# Reshaping a nanobody interface on a DUF4426 protein

The starting design is a 121-residue nanobody (VHH) directed at a DUF4426 domain-containing protein from Betaproteobacteria. The structures and binding effects described here all come from prediction, not from bench experiments.

Target sequence: MPRLISRSLALLALFALATSAPAAGNLAPQTSSQSSVTVKVTPQSLAGAEWAFELVFDTHTQDLKDEPLNSAVLVVDGGAPSAATDWKGDAPGGHHRKGVLRFKAPPGSAANVELRLKRPAESAPRVFRWQLR

Starting nanobody: QVQLQESGGGLVQAGGSLRLSCAASRSLTGVLFLNWYRQPPGMQRELVATIGGTGSTIYADSVKGRFTISRDRARNTVYLQMNSLKPEDTGVYYCNAVTLSATPSGFADYWGQGTQVTVSS

Structure prediction before any mutation:
Amino acid sequence: MPRLISRSLALLALFALATSAPAAGNLAPQTSSQSSVTVKVTPQSLAGAEWAFELVFDTHTQDLKDEPLNSAVLVVDGGAPSAATDWKGDAPGGHHRKGVLRFKAPPGSAANVELRLKRPAESAPRVFRWQLR
Amino acid sequence: QVQLQESGGGLVQAGGSLRLSCAASRSLTGVLFLNWYRQPPGMQRELVATIGGTGSTIYADSVKGRFTISRDRARNTVYLQMNSLKPEDTGVYYCNAVTLSATPSGFADYWGQGTQVTVSS
């Protein structure tokens, strides 16, 4: 009798490990196309102390002078917006720019992640969403 | 919470120059970018120039090569140097600051009251 309870607890531990696996499919790239500029945002890492997002800007008509470090906020589970901490990417200018934008990870687990990007001369920010849970 | 005050407008002959100033009531720390807009008589307000936090600048095609946006961080002031002025540059010029905010969008805009620029032929 008591040894069967111990085996059931071991199965629960295996089930708990399976439920901790990251939901990689929920990190699909999000794309916004408007004002002749396409922005694609791909989460690179949503684990650890820093979260990273790849941004790709493409246009046929504009000179891309965005400053992503100063133009994006992260909103997690409807919480307070937080600013980016780092940007490493292509210099301002040109018709194609790529880089990685980093944020301090919020405390606790996250269900809904929103990256909002305010582009120059655009009245509304662009919004990119992921549901992790 | 941030108040913006434009100055330096006035009447000027075509081909002349003006320098607009926009003073902020407090430090512009946390400002994402600063803009000059203008509203020509009977028309909608239009973007003239932008300066970002790292100093990157954007200009409307109609003013490129004639106007320069700049910023004095120590004085909490944004400037618009306007050279080779044309009658088409006539309008009310507005300073605008964009900041992070706790609003649902995550951003807030602050506007000055505007300064009139009139370019006579």

Numbering is sequential along each chain, not by an antibody scheme. The nanobody's CDR2 lies along a target loop, hydrogen bonding to Lys65 and Glu67. CDR3 covers the target's strand residues Val73 and Arg116 and their neighbors. CDR1 rests on the target's Asn70 and Lys118, and framework Leu47 on its Ala121. Each variant is built on the best design so far, the incumbent, and compared with it.

## 1. G52N

Gly52, in CDR2, only grazes the target's Glu67. With G52N, the modelled complex seems more loosely bound. Asn52 packs on Glu67, but the binder's Ser56 loses its packing and backbone hydrogen bond there, suggesting that the added side chain crowds the loop.

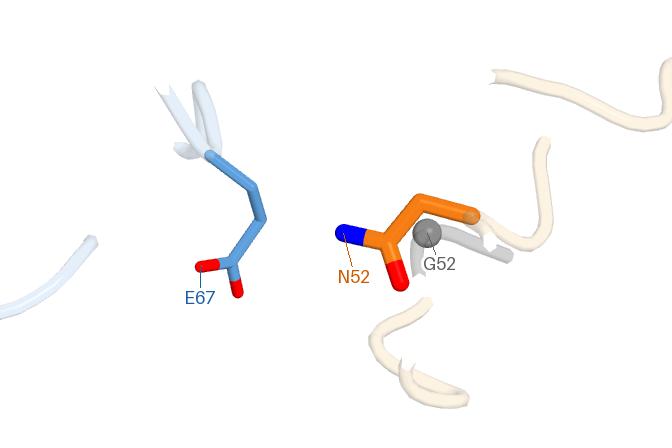
G52N beside Glu67, with the old side chain in gray, the new in orange and target residues in blue. Each close-up shows one of several predicted models, with close polar atoms joined by dashes; the text follows the consensus of the predictions, so the two can differ.

## 2. S56L

Ser56, also in CDR2, packs on the target's Glu67 and bonds to it through the backbone. Predicted affinity for S56L hardly departs from the incumbent's, which stays. Leucine packs on the target's Lys65, Glu67 and Pro92, while the hydrogen bond disappears and the binder's Leu100 leaves the target's Val73. Gains and losses may cancel.

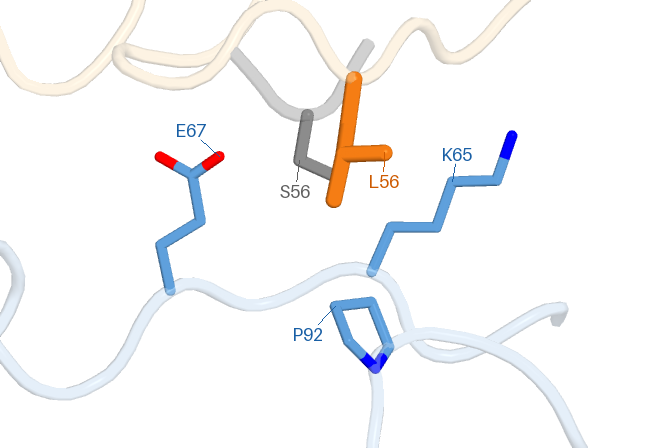
S56L with the target's Lys65, Glu67 and Pro92.

## 3. F107L

Phe107, in CDR3, sits among the target's Ser71, Val73, Arg116, Lys118 and Pro125. On trying F107L, predicted binding drops sharply. The variant has no dependable pose to inspect, but leucine plausibly cannot replace a flat ring lying against valine, proline and the aliphatic stems of basic residues.

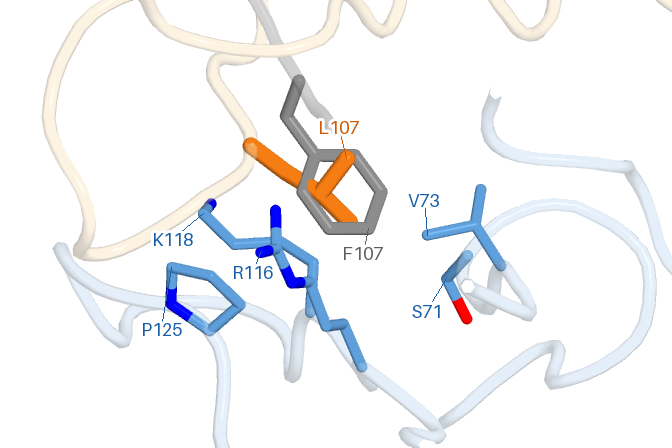
F107L with the target's Ser71, Val73, Arg116, Lys118 and Pro125.

## 4. S101T

Ser101, in CDR3, brushes the target's Pro81. As far as predicted binding goes, S101T is detrimental. Threonine makes the same marginal contact, so the interface offers no explanation.

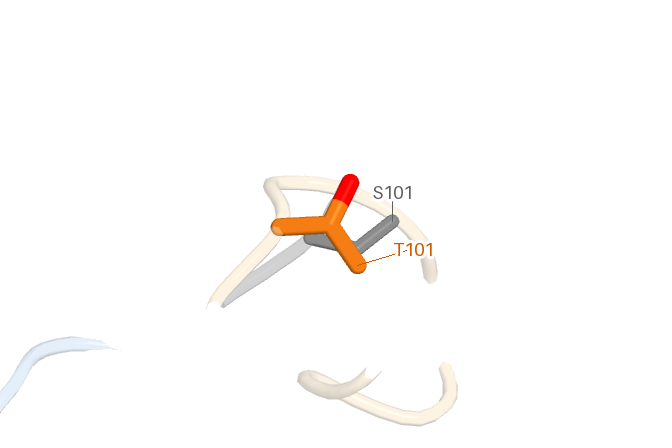
S101T, with no target residue near enough to draw.

## 5. I58Y

Ile58, in CDR2, packs on the target's Lys65 and Pro120. The binder bearing I58Y is expected to stick less well than the incumbent. Its placement is uncertain; tyrosine may be too long for a spot where two target loops meet.

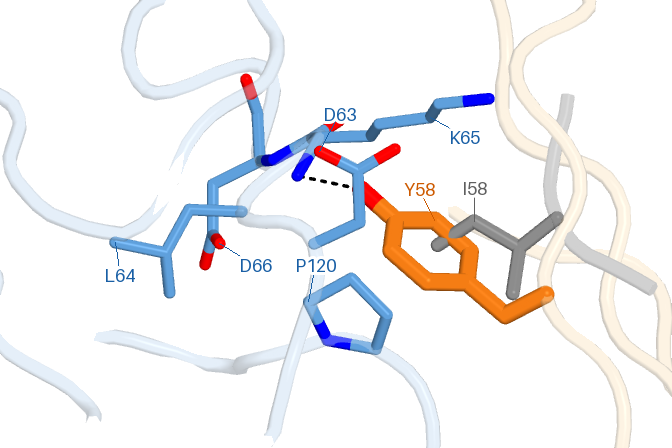
I58Y with the target's Asp63 to Asp66 and Pro120.

## 6. V98F

Val98, in CDR3, scarcely reaches the target's Lys118. V98F comes out as a predicted improvement and becomes the incumbent. Phe98 packs on Lys118, and the likely benefit is a ring covering the lysine's hydrocarbon stem. Elsewhere, the binder's Ser56 moves from the target's Glu67 to Lys65, and Leu100 loses the target's Val73.

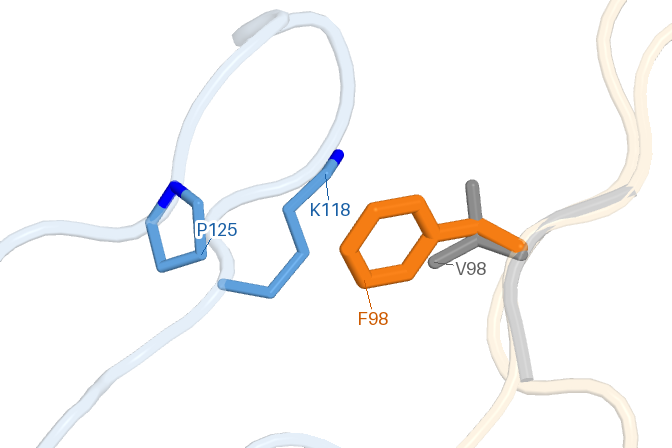
V98F with the target's Lys118 and Pro125, the old binder laid onto the new pose.

## 7. F107W

The binder's Phe107 still occupies the patch running from the target's Ser71 and Val73 to Arg116, Lys118 and Pro125. With F107W, the modelled complex seems far more loosely bound. The pose shifts, Trp107 keeps only Pro125, and the binder's Ser56 comes off the target's Lys65. Since leucine also fares badly, the site appears to select for shape over mere hydrophobicity.

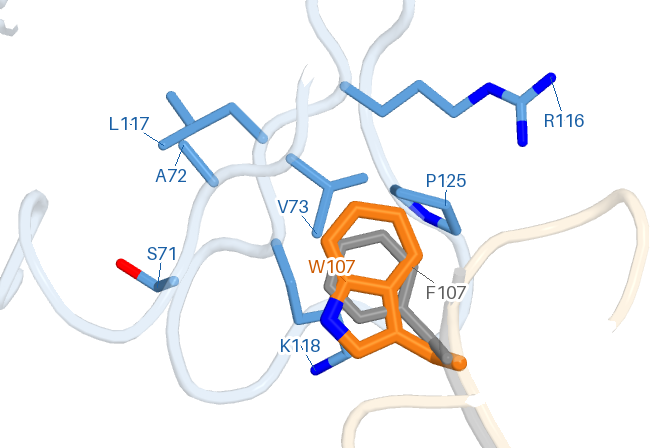
F107W with the target's Ser71 to Val73, Arg116 to Lys118, and Pro125.

## 8. G106D

Gly106, in CDR3, lightly touches the target's Val73, Pro81 and Arg116. Predicted affinity for G106D declines steeply from the incumbent's, and no reliable pose emerges. Despite the nearby arginine, a carboxylate may fit poorly against valine and proline, or the loop may need glycine's backbone freedom.

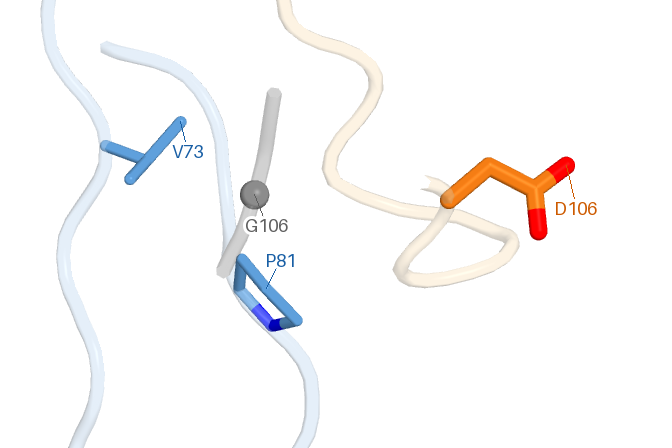
G106D with the target's Val73 and Pro81, the variant laid onto the earlier pose.

## 9. T54D

Thr54, in CDR2, packs on the target's Glu67 and hydrogen bonds to it through both backbone and side chain. When T54D is tried, modelled binding falls a long way. The variant cannot be placed with confidence. Aspartate probably hurts by replacing a hydroxyl donor with a charge that repels the glutamate.

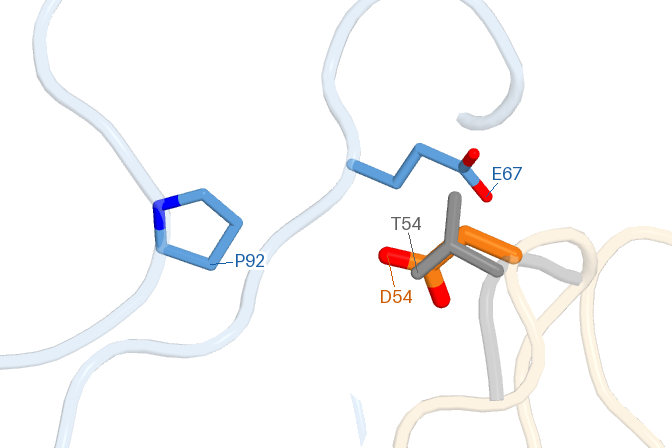
T54D with the target's Glu67 and Pro92.

## 10. F33W

In the incumbent, Phe33 of CDR1 packs on the target's Ser71, Lys118 and Pro120. For predicted binding, F33W is beneficial, and it is carried forward. Trp33 keeps Pro120 and exchanges the others for the target's Asp66 and Glu67. A longer ring with a polar group may be better suited to reaching this acidic loop.

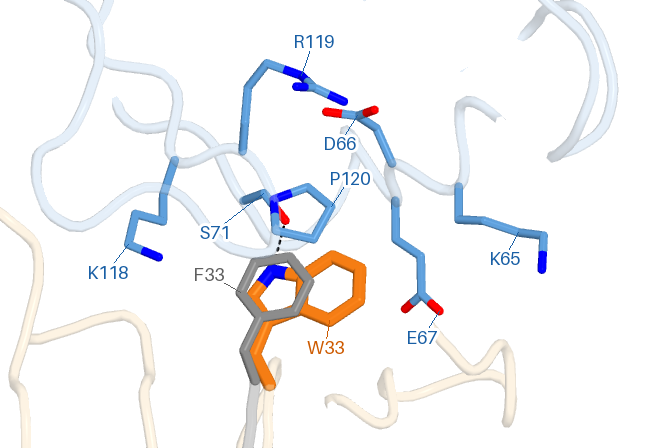
F33W with the target's Lys65 to Glu67, Ser71, and Lys118 to Pro120.

## 11. A102R

Ala102, in CDR3, makes glancing contact with the target's Pro81. The binder bearing A102R is predicted to stick about as well as the incumbent, which stays. Arginine adds no real contact and presumably points into solvent.

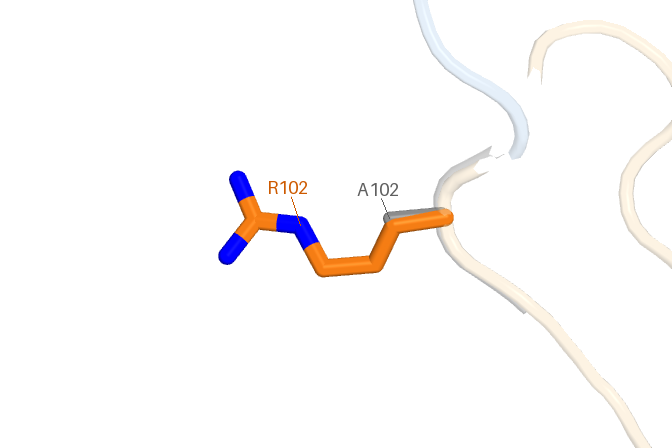
A102R, with no target residue within drawing range.

## 12. F107L

This substitution returns, now alongside the binder's Phe98 and Trp33, with Phe107 still on the target's Ser71, Val73, Arg116, Lys118 and Pro125. F107L is a large predicted regression from the incumbent. Leucine holds only Pro125. The binder's Ser56 slips from the target's Lys65 back to Glu67, and Leu100 from the target's Asn70 to Val73. These adjustments apparently cannot make up for the missing phenyl ring.

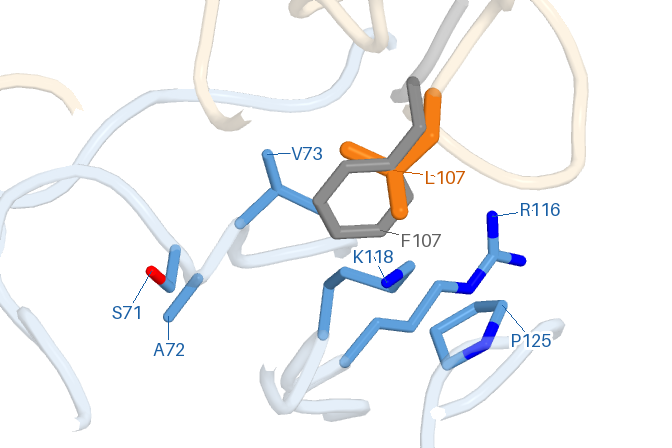
F107L with the target's Ser71 to Val73, Arg116, Lys118 and Pro125.

## 13. L32G

Leu32, in CDR1, packs on the target's Asn70 and Ser71. With L32G, the modelled complex seems more tightly bound, and this variant takes over as incumbent. Glycine just skims Asn70, but the binder's Phe98 and Leu100 both gain the target's Ser71, and Leu100 also reaches its Ala83. Removing the side chain seems to let CDR3 settle closer.

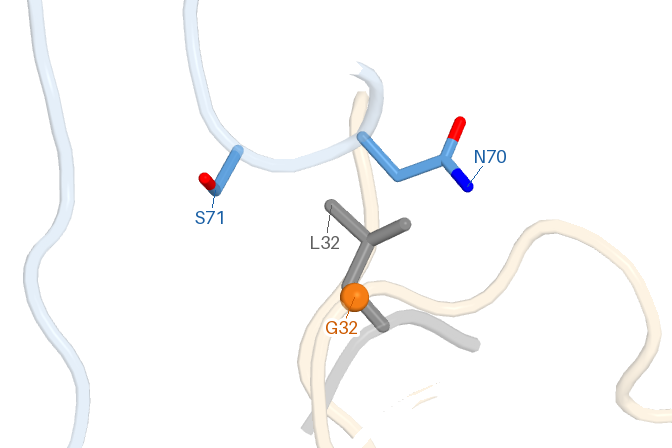
L32G with the target's Asn70 and Ser71.

## 14. G32R

The binder's new Gly32 has little contact with the target's Asn70. Predicted affinity for G32R is a decline from the incumbent's. Arginine packs on Asn70 and hydrogen bonds to it, and the binder's Trp33 bonds to the target's Ser71. However, Phe98 and Phe107 in CDR3 lose Ser71, and Leu100 loses the target's Ala83. As with leucine, bulk here seems to cost more in CDR3 packing than it earns locally.

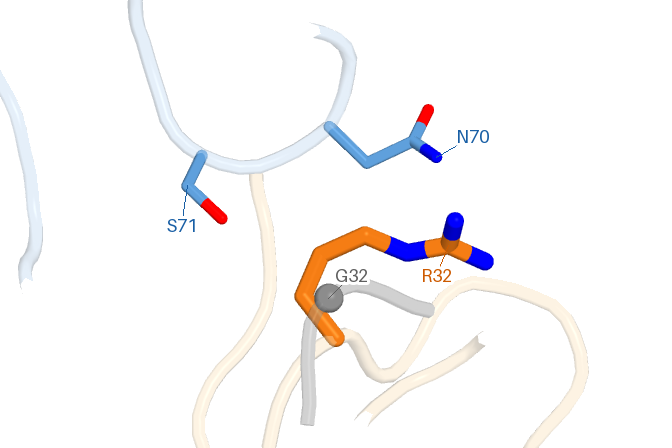
G32R with the target's Asn70 and Ser71.

## 15. L100Y

Leu100, in CDR3, packs on the target's Asn70, Ser71 and Ala83. On trying L100Y, predicted binding drops heavily. Tyrosine lies instead on the target's Val73 and Pro81 to Ala83, bonding to the Pro81 backbone. The binder's Trp33 and Ser56 gain hydrogen bonds to the target's Lys118 backbone and Glu67 respectively, while Phe98 leaves the target's Ser71. Poorer seating around Ser71 may contribute, though the contacts do not account for so large a loss.

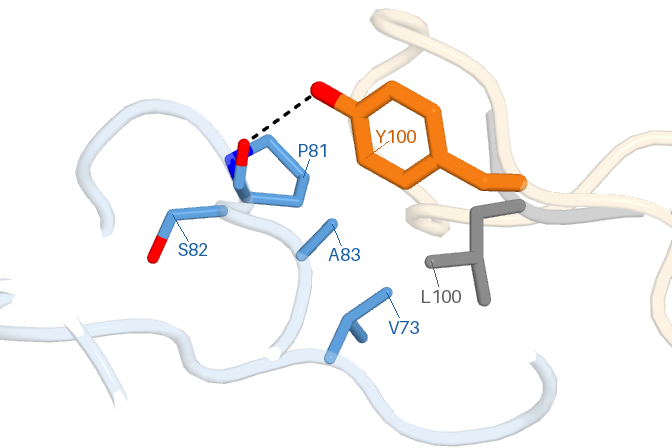
L100Y with the target's Val73 and Pro81 to Ala83, the old binder laid onto the new pose.

## 16. G53A

Gly53, in CDR2, makes a backbone hydrogen bond to the target's Glu67. As far as predicted binding goes, G53A is roughly neutral, and glycine stays. The bond survives, as suits a main-chain interaction, and the binder's Phe107 loses the target's Ala72 at no evident cost.

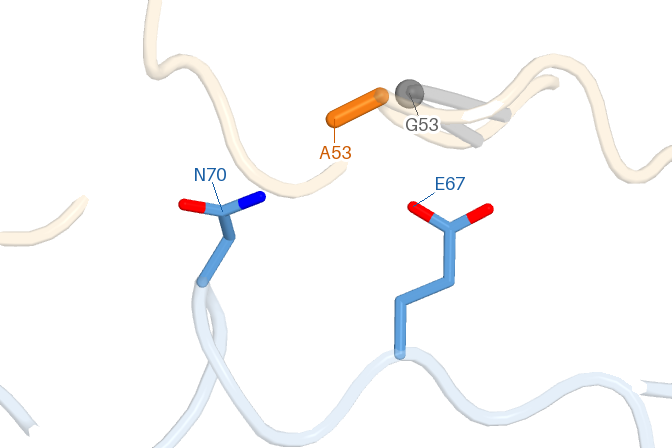
G53A with the target's Glu67 and Asn70.

## 17. W33Y

By now the binder's Trp33 packs only on the target's Pro120. The binder bearing W33Y is predicted to stick better than the incumbent and replaces it. Tyr33 packs on the target's Ser71 and Pro120 and hydrogen bonds to the Glu67 backbone. The binder's Ser56 also bonds to Glu67 and gains the target's Pro92. Tyrosine seems to combine phenylalanine's fit against Ser71 with tryptophan's reach toward the acidic loop.

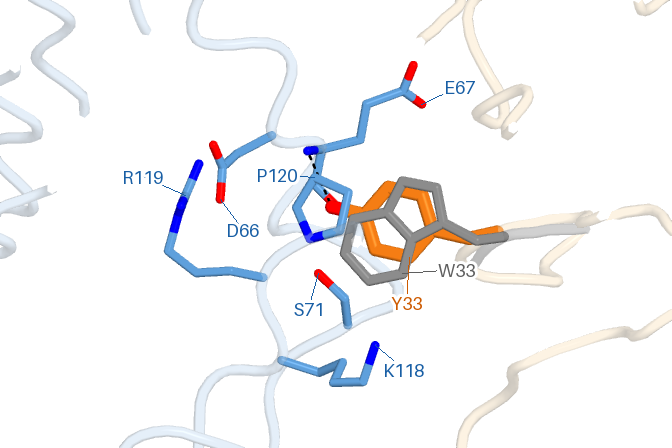
W33Y with the target's Asp66, Glu67, Ser71, and Lys118 to Pro120.

## The resulting design

The best design carries L32G/F33Y/V98F. It is predicted to bind far better than the starting nanobody, with a confidently modelled interface.

Final sequence: QVQLQESGGGLVQAGGSLRLSCAASRSLTGVGYLNWYRQPPGMQRELVATIGGTGSTIYADSVKGRFTISRDRARNTVYLQMNSLKPEDTGVYYCNAFTLSATPSGFADYWGQGTQVTVSS

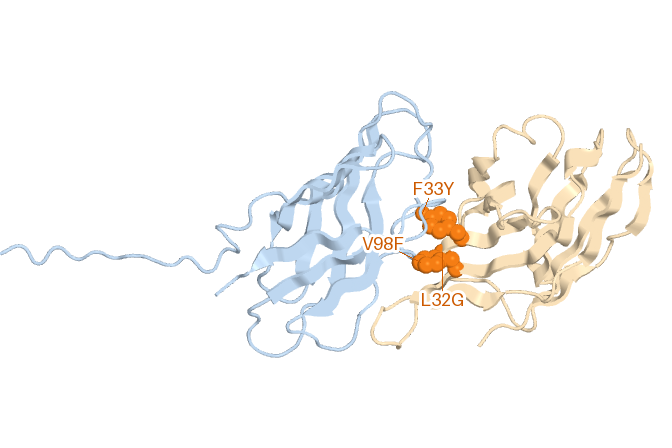
The final complex, with the target in pale blue, the binder in pale orange and side chains that differ from the start as orange spheres.

## What this target wants

The predictions favor aromatic rings of specific shape. Binder position 107 prefers phenylalanine, to both leucine and tryptophan, against the target's Ser71 to Val73, Arg116 and Pro125. Phenylalanine at 98 covers the target's Ser71 and Lys118, while tyrosine at 33 spans its Pro120 and Glu67 backbone.

The target's Glu67 appears to want hydrogen-bond donors, supplied by the CDR2 backbone and the hydroxyl of Thr54; aspartate at 54 is strongly disfavored. The CDR3 backbone at Pro104 and Ser105 bonds to the target's Arg116.

Elsewhere on the binder, the predictions favor glycine at 32, 52 and 106, aliphatic Ile58 and Leu100 over tyrosine, and serine over threonine at 101. Positions 53, 56 and 102 tolerate the substitutions tried without gaining from them. The thing to avoid is bulk that buys a local contact, even a hydrogen bond, while unseating CDR3 from around the target's Ser71.